Seventeen rounds of edits to a minibinder against a PqqD family protein

The binder covers a surface of the target where the open edge and face of a small sheet meet neighboring helices. Oily side chains lie there beside many acidic ones. The target is a PqqD family protein from Hyphomicrobiales, and the sequence shown may be one domain of it. Every structure and ranking below was computed, and none was measured.

Target, PqqD family protein: MSVGEDFANSVYSLSEQTSLQALGEDEGGVLLKLESGEIYTINDTACAFLANLDGHRNVRDCIGPILADFDVDEATLLSDLEELVVELEAESLVTKS

On the strands, V30, L32 and I39 offer oily contacts, while E38, Y40 and T41 mix charge and polarity. The helices add L77, L81 and L84, with D80, E83, E87 and E91 among them. The loop around F70 and D71 is part of the same surface.

Starting binder, 78 residues: NKKPSKKFLIKLVIKIPEEIFEAYKKGLDPEILEKLIEKYAEYAAEYIKEEFGWSDEQAEKAKEALYEIIIELLKRYQ

Predicted starting complex, target first:
């Protein structure tokens, strides 16, 4: 079974104690990890993805707007997102449902 | 026309110093506390500007966002 298919079918949300502040249209954002006070920056593509996480839709359903707005194919996007999510989970910024 | 896609990037920038949390808990003069928070928000925004090549306008937005988020964090820290 493909690892990319398992990831695409997974459901994520921002961790309960994480706050995302977008800086504007097509501008990145900042994440604050409320329990530790750690501040992260994210670029515009990461911000677009994280803003779509709701804890209900799987990754494949969350990326539709990104595929529509950005010049990237689905396979490449999913591969890049899987790498990003590994980093985010390691920092407890997102939670898998 | 679609936007150019970029590799996703997340980077730890700064951690709010423990002294801000301690000052809040001790009931430091609110005016002094706000100035400390503004100082750290400005520092963090300038660091982000340099690391990500942001404009002065983007850095000012980041400073304002960071100030608000730090205030919100302190309210929840108790």
């Amino acid at each position: 079974m493909s690892v990319g298919e398992d990831f695409a079918n997974s459901v994520y949300s921002l961790s309960e104690q994480t706050s995302l502040q977008a800086l504007g249209e097509d501008e990145g954002g900042v994440l604050l990890k409320l329990e530790s006070g750690e501040i992260y920056t994210i670029n515009d593509t990461a911000c677009a993805f994280l803003a779509n996480l709701d804890g209900h839709r799987n990754v494949r359903d969350c990326i539709g707007p990104i595929l529509a707005d950005f010049d990237v194919d689905e396979a490449t996007l999913l591969s890049d997102l899987e790498e990003l999510v590994v980093e985010l989970e390691a920092e407890s910024l997102v939670t898998k449902s | 026309n679609k936007k150019p896609s970029k590799k996703f990037l997340i980077k730890l920038v700064i951690k709010i110093p423990e002294e801000i949390f301690e000052a809040y808990k001790k009931g430091l003069d609110p005016e002094i506390l706000e100035k400390l928070i503004e100082k750290y928000a400005e520092y963090a925004a300038e660091y982000i500007k340099e690391e990500f090549g942001w404009s002065d306008e983007q850095a000012e937005k980041a400073k304002e966002a960071l100030y608000e988020i730090i205030i919100e964090l302190l309210k929840r820290y108790q």

The model gave this starting design no confident placement on the target, so its contacts could not be read. It was the first incumbent.

Round 1 tried L12F, in the binder's first strand. With L12F, the binder was predicted to rank alongside the incumbent, which stayed in place. Neither version had a confident placement, so the contacts cannot say what the larger aromatic ring did.

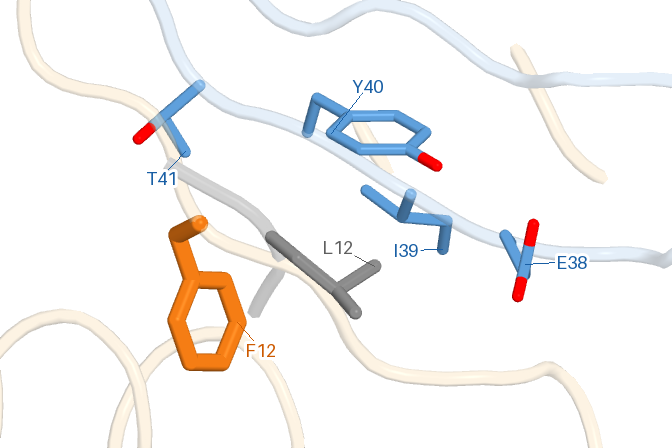
Close-up of L12F, with the old side chain gray, the new one orange and target residues E38, I39, Y40 and T41 blue. Dashes in these pictures mark polar contacts in a single prediction; the text follows the consensus of the predictions, so the two can differ.

Round 2 tried K2H, in the loop at the binder's start. Regarding the target, the K2H variant was predicted to be as good a binder as the incumbent, and it was not carried forward. Again there was no reliable placement before or after, so this swap of a charged chain for a smaller ring went unexplained.

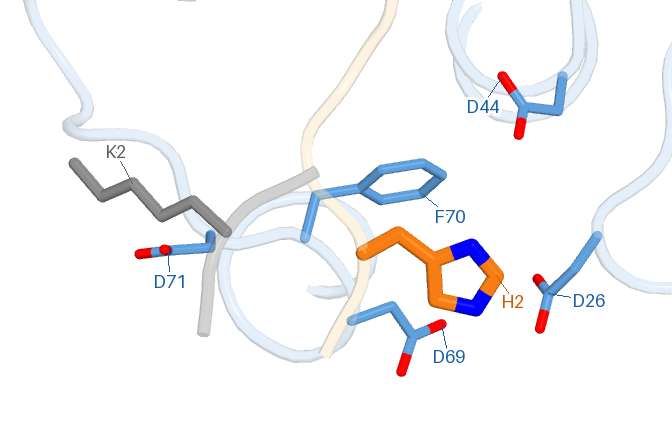
Close-up of K2H, the old binder laid onto the new pose, with target residues D26, D44, D69, F70 and D71.

Round 3 tried S5Y, in the same loop. With S5Y, binding was predicted to improve, and the edited design became the incumbent. The placement was now confident. Y5 lay against the target's T45, F70, V72 and L77 and hydrogen-bonded to D80. Serine is small, so a likely reason is that tyrosine's ring gave this oily patch something to hold while its hydroxyl suited the acid.

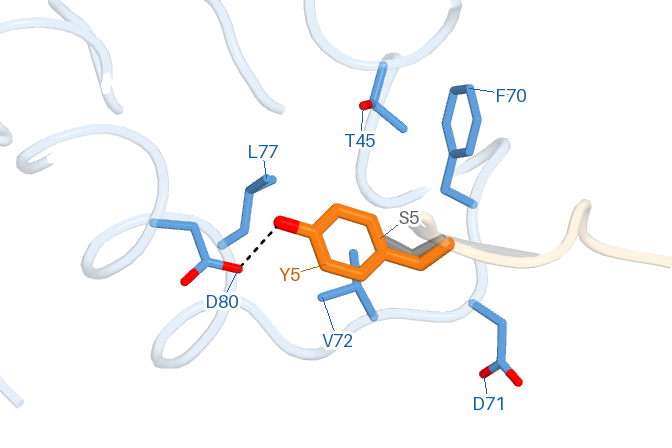
Close-up of S5Y, with target residues T45, F70, D71, V72, L77 and D80.

Round 4 tried K15V, on the first strand. Per the model, K15V probably left recognition of the target intact, and the incumbent stayed. Both K15 and V15 rested against the target's E38. No salt bridge was seen for the lysine, which may be why losing its charge cost little.

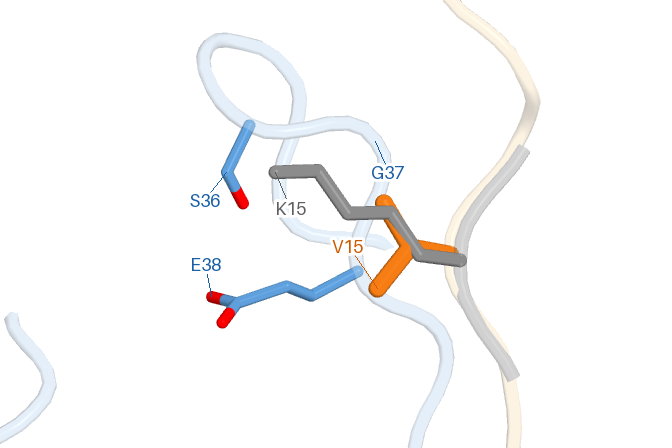
Close-up of K15V, with target residues S36, G37 and E38.

Round 5 returned to position 12 with L12R. With L12R installed, the binder was predicted to prove superior, and it became the incumbent. L12 had touched the target's E38 and Y40. R12 kept both contacts and added salt bridges with E38 and E91. The positive charge probably suited this acidic spot better than leucine did.

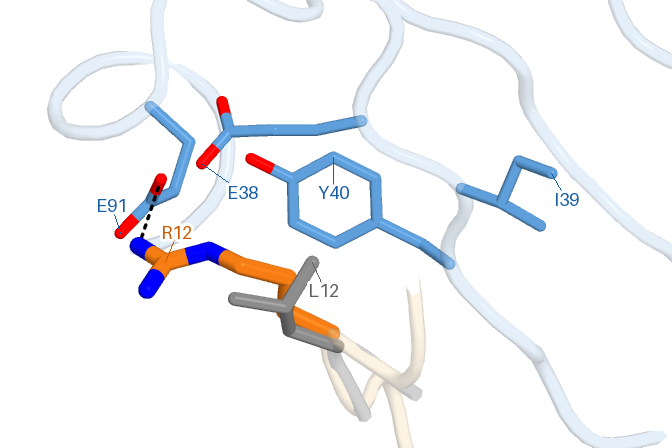
Close-up of L12R, with target residues E38, I39, Y40 and E91.

Round 6 paired E68K with L73I, both on the binder's third helix. When E68K/L73I was modeled, the complex with the target was predicted to be essentially unaffected, and the incumbent stayed. Residue 68 only grazed the target's Q21 in either form. L73 had packed against L32 and L34; I73 kept those and reached S19. Elsewhere, the binder's K3 gained a salt bridge with E25. These small gains did not show in the ranking.

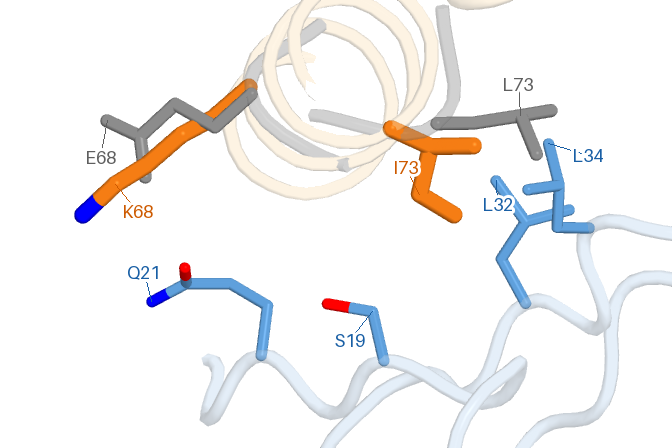
Close-up of L73I and E68K, with target residues S19, Q21, L32 and L34.

Round 7 tried F8M, in the loop before the first strand. With F8M, the binder was predicted to rank alongside the incumbent, which was kept. F8 had touched the target's T45, A46, L77, D80, L81 and L84. M8 gave up L77 and D80 but held the rest, and the binder's I10 picked up L84. Methionine is also long and oily, so it probably filled much the same role.

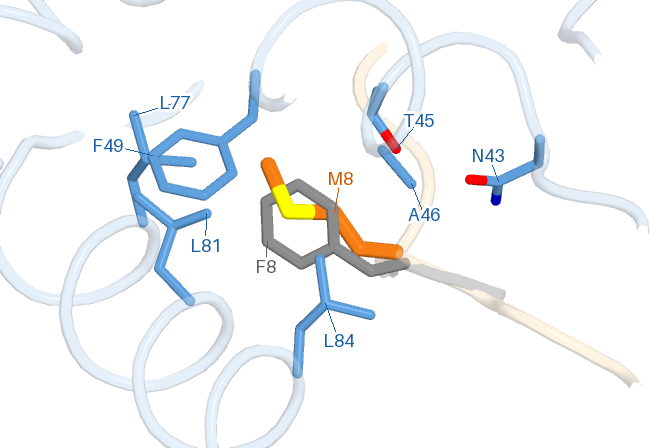
Close-up of F8M, with target residues N43, T45, A46, F49, L77, L81 and L84.

Round 8 tried I69L, on the third helix. Regarding the target, the I69L variant was predicted to be as good a binder as the incumbent, and it was set aside. Both side chains packed against S19, Q21 and L32. They are equal in size and equally oily, which fits the tie.

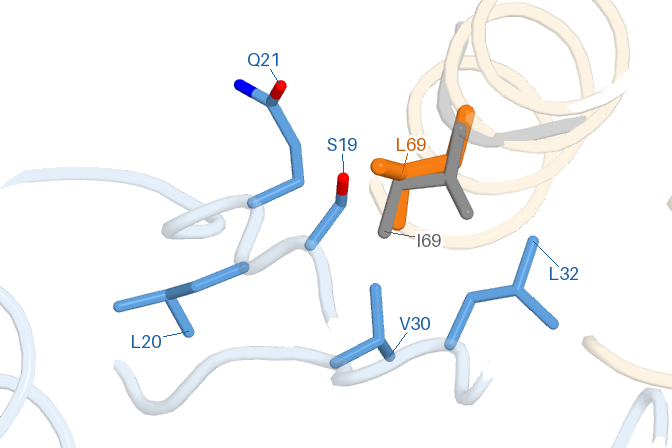
Close-up of I69L, with target residues S19, L20, Q21, V30 and L32.

Round 9 tried K3L, in the opening loop. With K3L, binding was predicted to hold steady, and the incumbent stayed. K3 had formed a salt bridge with the target's D26. L3 lost it but still touched D26 and F70, and the backbone hydrogen bonds with D69 and D71 remained. The binder's Y5 lost its contact with F70. The surviving backbone bonds may have softened the loss of charge.

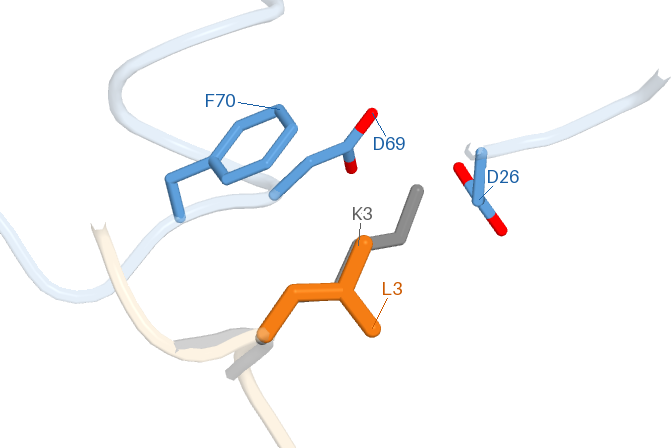
Close-up of K3L, with target residues D26, D69 and F70.

Round 10 combined F8M, seen before, with F52L on the second helix. Per the model, F8M/F52L probably enhanced recognition of the target, and the pair entered the incumbent. M8 made the same trade as before, losing L77 and D80. L52 touched the target's T41 just as F52 had, while the binder's L9 lost its packing on N43. F8M alone had tied, so the gain seems to need F52L, though that edit was never tried by itself. The contacts do not show why it helped.

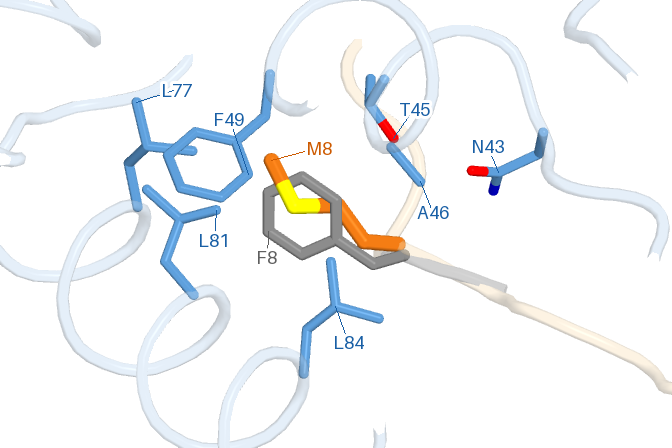
Close-up of F8M, with target residues N43, T45, A46, F49, L77, L81 and L84.

Round 11 tried N1H, at the binder's first residue. With N1H installed, the binder was predicted to prove equivalent, and the incumbent stayed. Neither N1 nor H1 held a steady contact with the target, so there was little for the edit to alter.

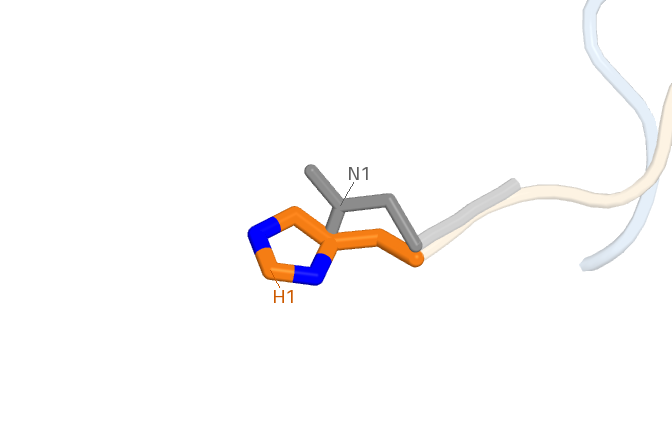
Close-up of N1H, with no target residue close enough to be drawn.

Round 12 tried I14L, on the first strand. When I14L was modeled, the complex with the target was predicted to be stabilized, and L14 was carried forward. Before and after, the residue packed against the target's I39 and shared a backbone-to-backbone hydrogen bond with it. The listed contacts were identical, so they do not explain the gain.

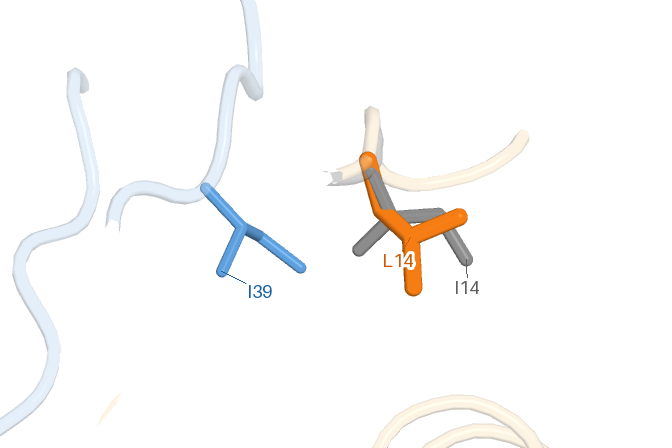
Close-up of I14L, with target residue I39.

Round 13 tried L66Y, on the third helix. With L66Y, the binder was predicted to rank below the incumbent, which was kept. L66 had packed against the target's V30 and I39. Y66 kept both and added a hydrogen bond to T41, yet nearby binder residues shifted: V13 lost T41, I16 lost L32 and Y40 lost I39, while A65, I69 and I70 gained contacts. The bulkier ring may have disturbed a fit that leucine allowed.

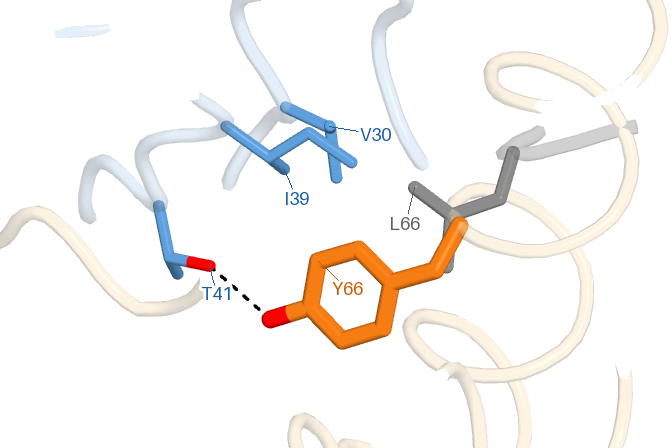
Close-up of L66Y, with target residues V30, I39 and T41.

Round 14 combined K2F in the opening loop with I69S and E72Y on the third helix. Regarding the target, the K2F/I69S/E72Y variant was predicted to be a better binder than the incumbent, and all three edits were carried forward. K2 had hydrogen-bonded to the backbone of the target's L67 and packed against D69, F70 and D71. F2 gave up that bond, kept the packing and added A68. S69 exchanged a broad set of strand contacts for L32 and a hydrogen bond to S19. Y72 lost E72's hydrogen bond to S19 and touched nothing steadily. Elsewhere, the binder's F21 gained L34, I70 gained L32 and Y77 gained Q17, while R76 lost a hydrogen bond to the backbone of E16. The aromatic ring of F2 beside F70 may have helped, but the three edits cannot be separated.

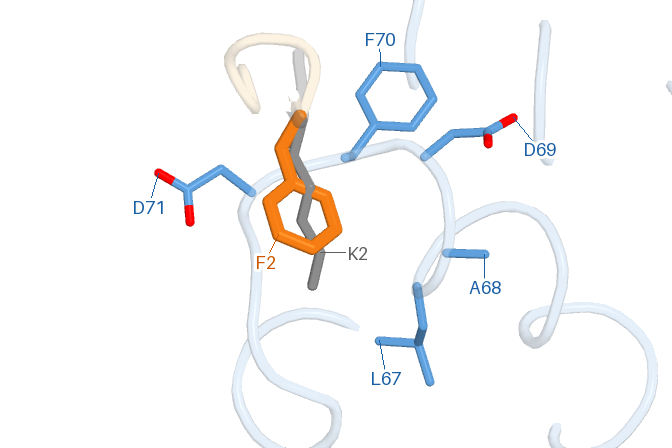
Close-up of K2F, with target residues L67, A68, D69, F70 and D71.

Round 15 tried K7L, in the loop before the first strand. With K7L, binding was predicted to weaken, and the incumbent stayed. K7 had packed against the target's D80 and formed a salt bridge with E83. L7 lost both and kept only its backbone's hydrogen bond to N43. The binder's I10 also lost L84, while V13 gained Y40. An uncharged side chain probably could not replace lysine's pull on these acids.

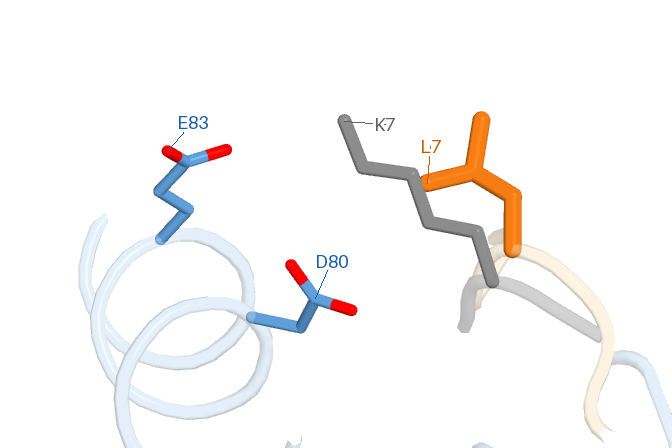
Close-up of K7L, with target residues D80 and E83.

Round 16 combined M8L in that loop, R12E on the first strand and L74A on the third helix. Per the model, M8L/R12E/L74A probably impaired recognition of the target severely, and the incumbent was kept. L8 exchanged M8's contact with F49 for D80 and held its other contacts. R12 had bridged to the target's E38; E12 put a like charge beside it. A74 lost a slight touch on L34. Among the neighbors, K15 and F21 lost contacts while I10 and Y72 each gained one. Charge repulsion at position 12 is the likeliest cause, though the edits were not tested apart.

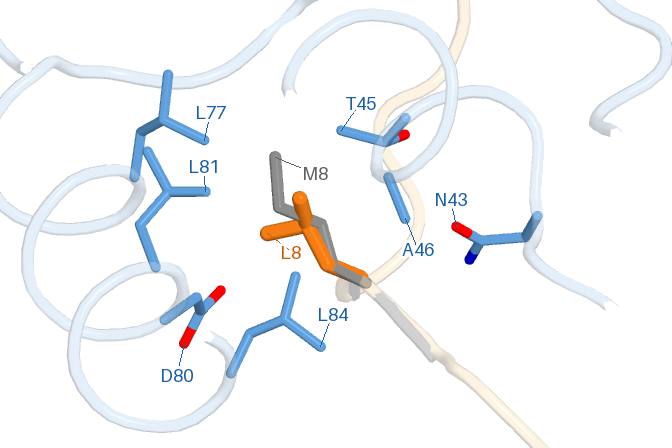
Close-up of M8L, with target residues N43, T45, A46, L77, D80, L81 and L84.

Round 17 combined L9G, in the loop leading into the first strand, with I48V on the second helix. With L9G/I48V installed, the binder was predicted to prove far inferior, and the incumbent stayed. L9 had exchanged backbone hydrogen bonds with the target's N43; G9 kept only loose proximity to N43 and its surroundings. V48 lost I48's contact with T41. Glycine has no side chain and is more flexible, which may have loosened this stretch, but the shares of the two edits are unknown.

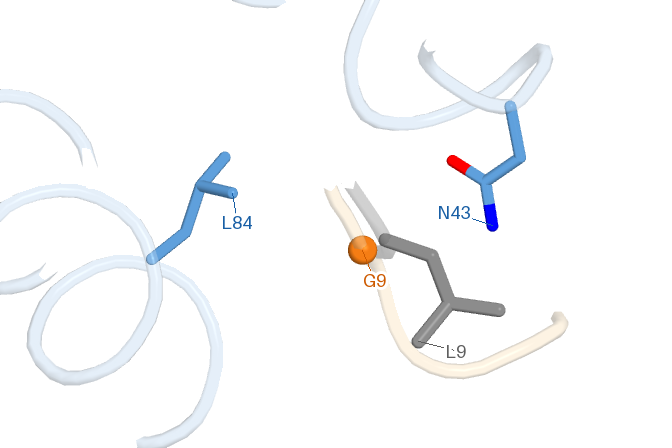
Close-up of L9G, with target residues N43 and L84.

The incumbent from round 14 therefore finished as the overall best. It carries K2F, S5Y, F8M, L12R, I14L, F52L, I69S and E72Y, and it was predicted to rank far better than the start, with a confident interface.

Final binder: NFKPYKKMLIKRVLKIPEEIFEAYKKGLDPEILEKLIEKYAEYAAEYIKEELGWSDEQAEKAKEALYESIIYLLKRYQ

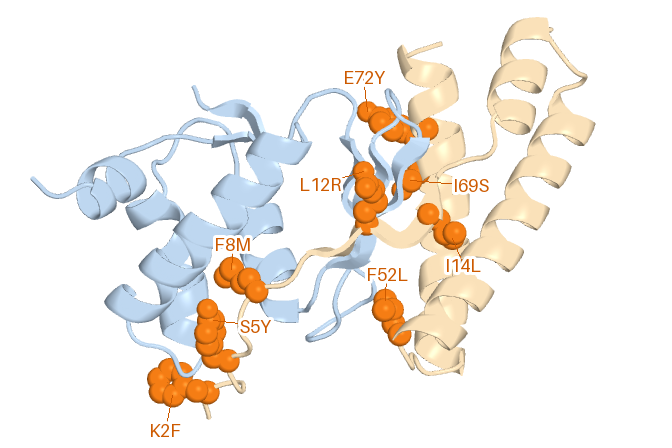
The whole final complex, with the target pale blue, the binder pale orange and the side chains that differ from the start as orange spheres.

What this target wants, as far as the predictions show, is a binder strand laid along its own strand, with charge and oily side chains matched on either side. Backbone hydrogen bonds from binder residues 9 to 16 to the target's G37, I39, T41 and N43 form the spine of the interface. The predictions favor keeping leucine at 9, since glycine there came with a steep drop, though alongside I48V.

Near the target's acids, they favor positive charge: lysine at 7, facing D80 and E83, and arginine at 12, facing E38. Leucine was worse at both positions, and glutamate at 12 belonged to a set that fared far worse. A salt bridge is no guarantee of value, however, because K3L tied despite losing one.

Around T45, F70, V72 and L77, tyrosine at 5 was favored over serine, combining an aromatic ring with a polar group for D80. Phenylalanine at 2 sits well beside F70, but its benefit was seen only in company. Position 8 wants a long oily chain, with phenylalanine and methionine about equal. At 66, leucine was favored over tyrosine, so added bulk is best avoided there even when it brings a hydrogen bond. Position 69 tolerated isoleucine or leucine, and serine appeared in a winning set. Leucine at 14 was favored over isoleucine for reasons the contacts leave open.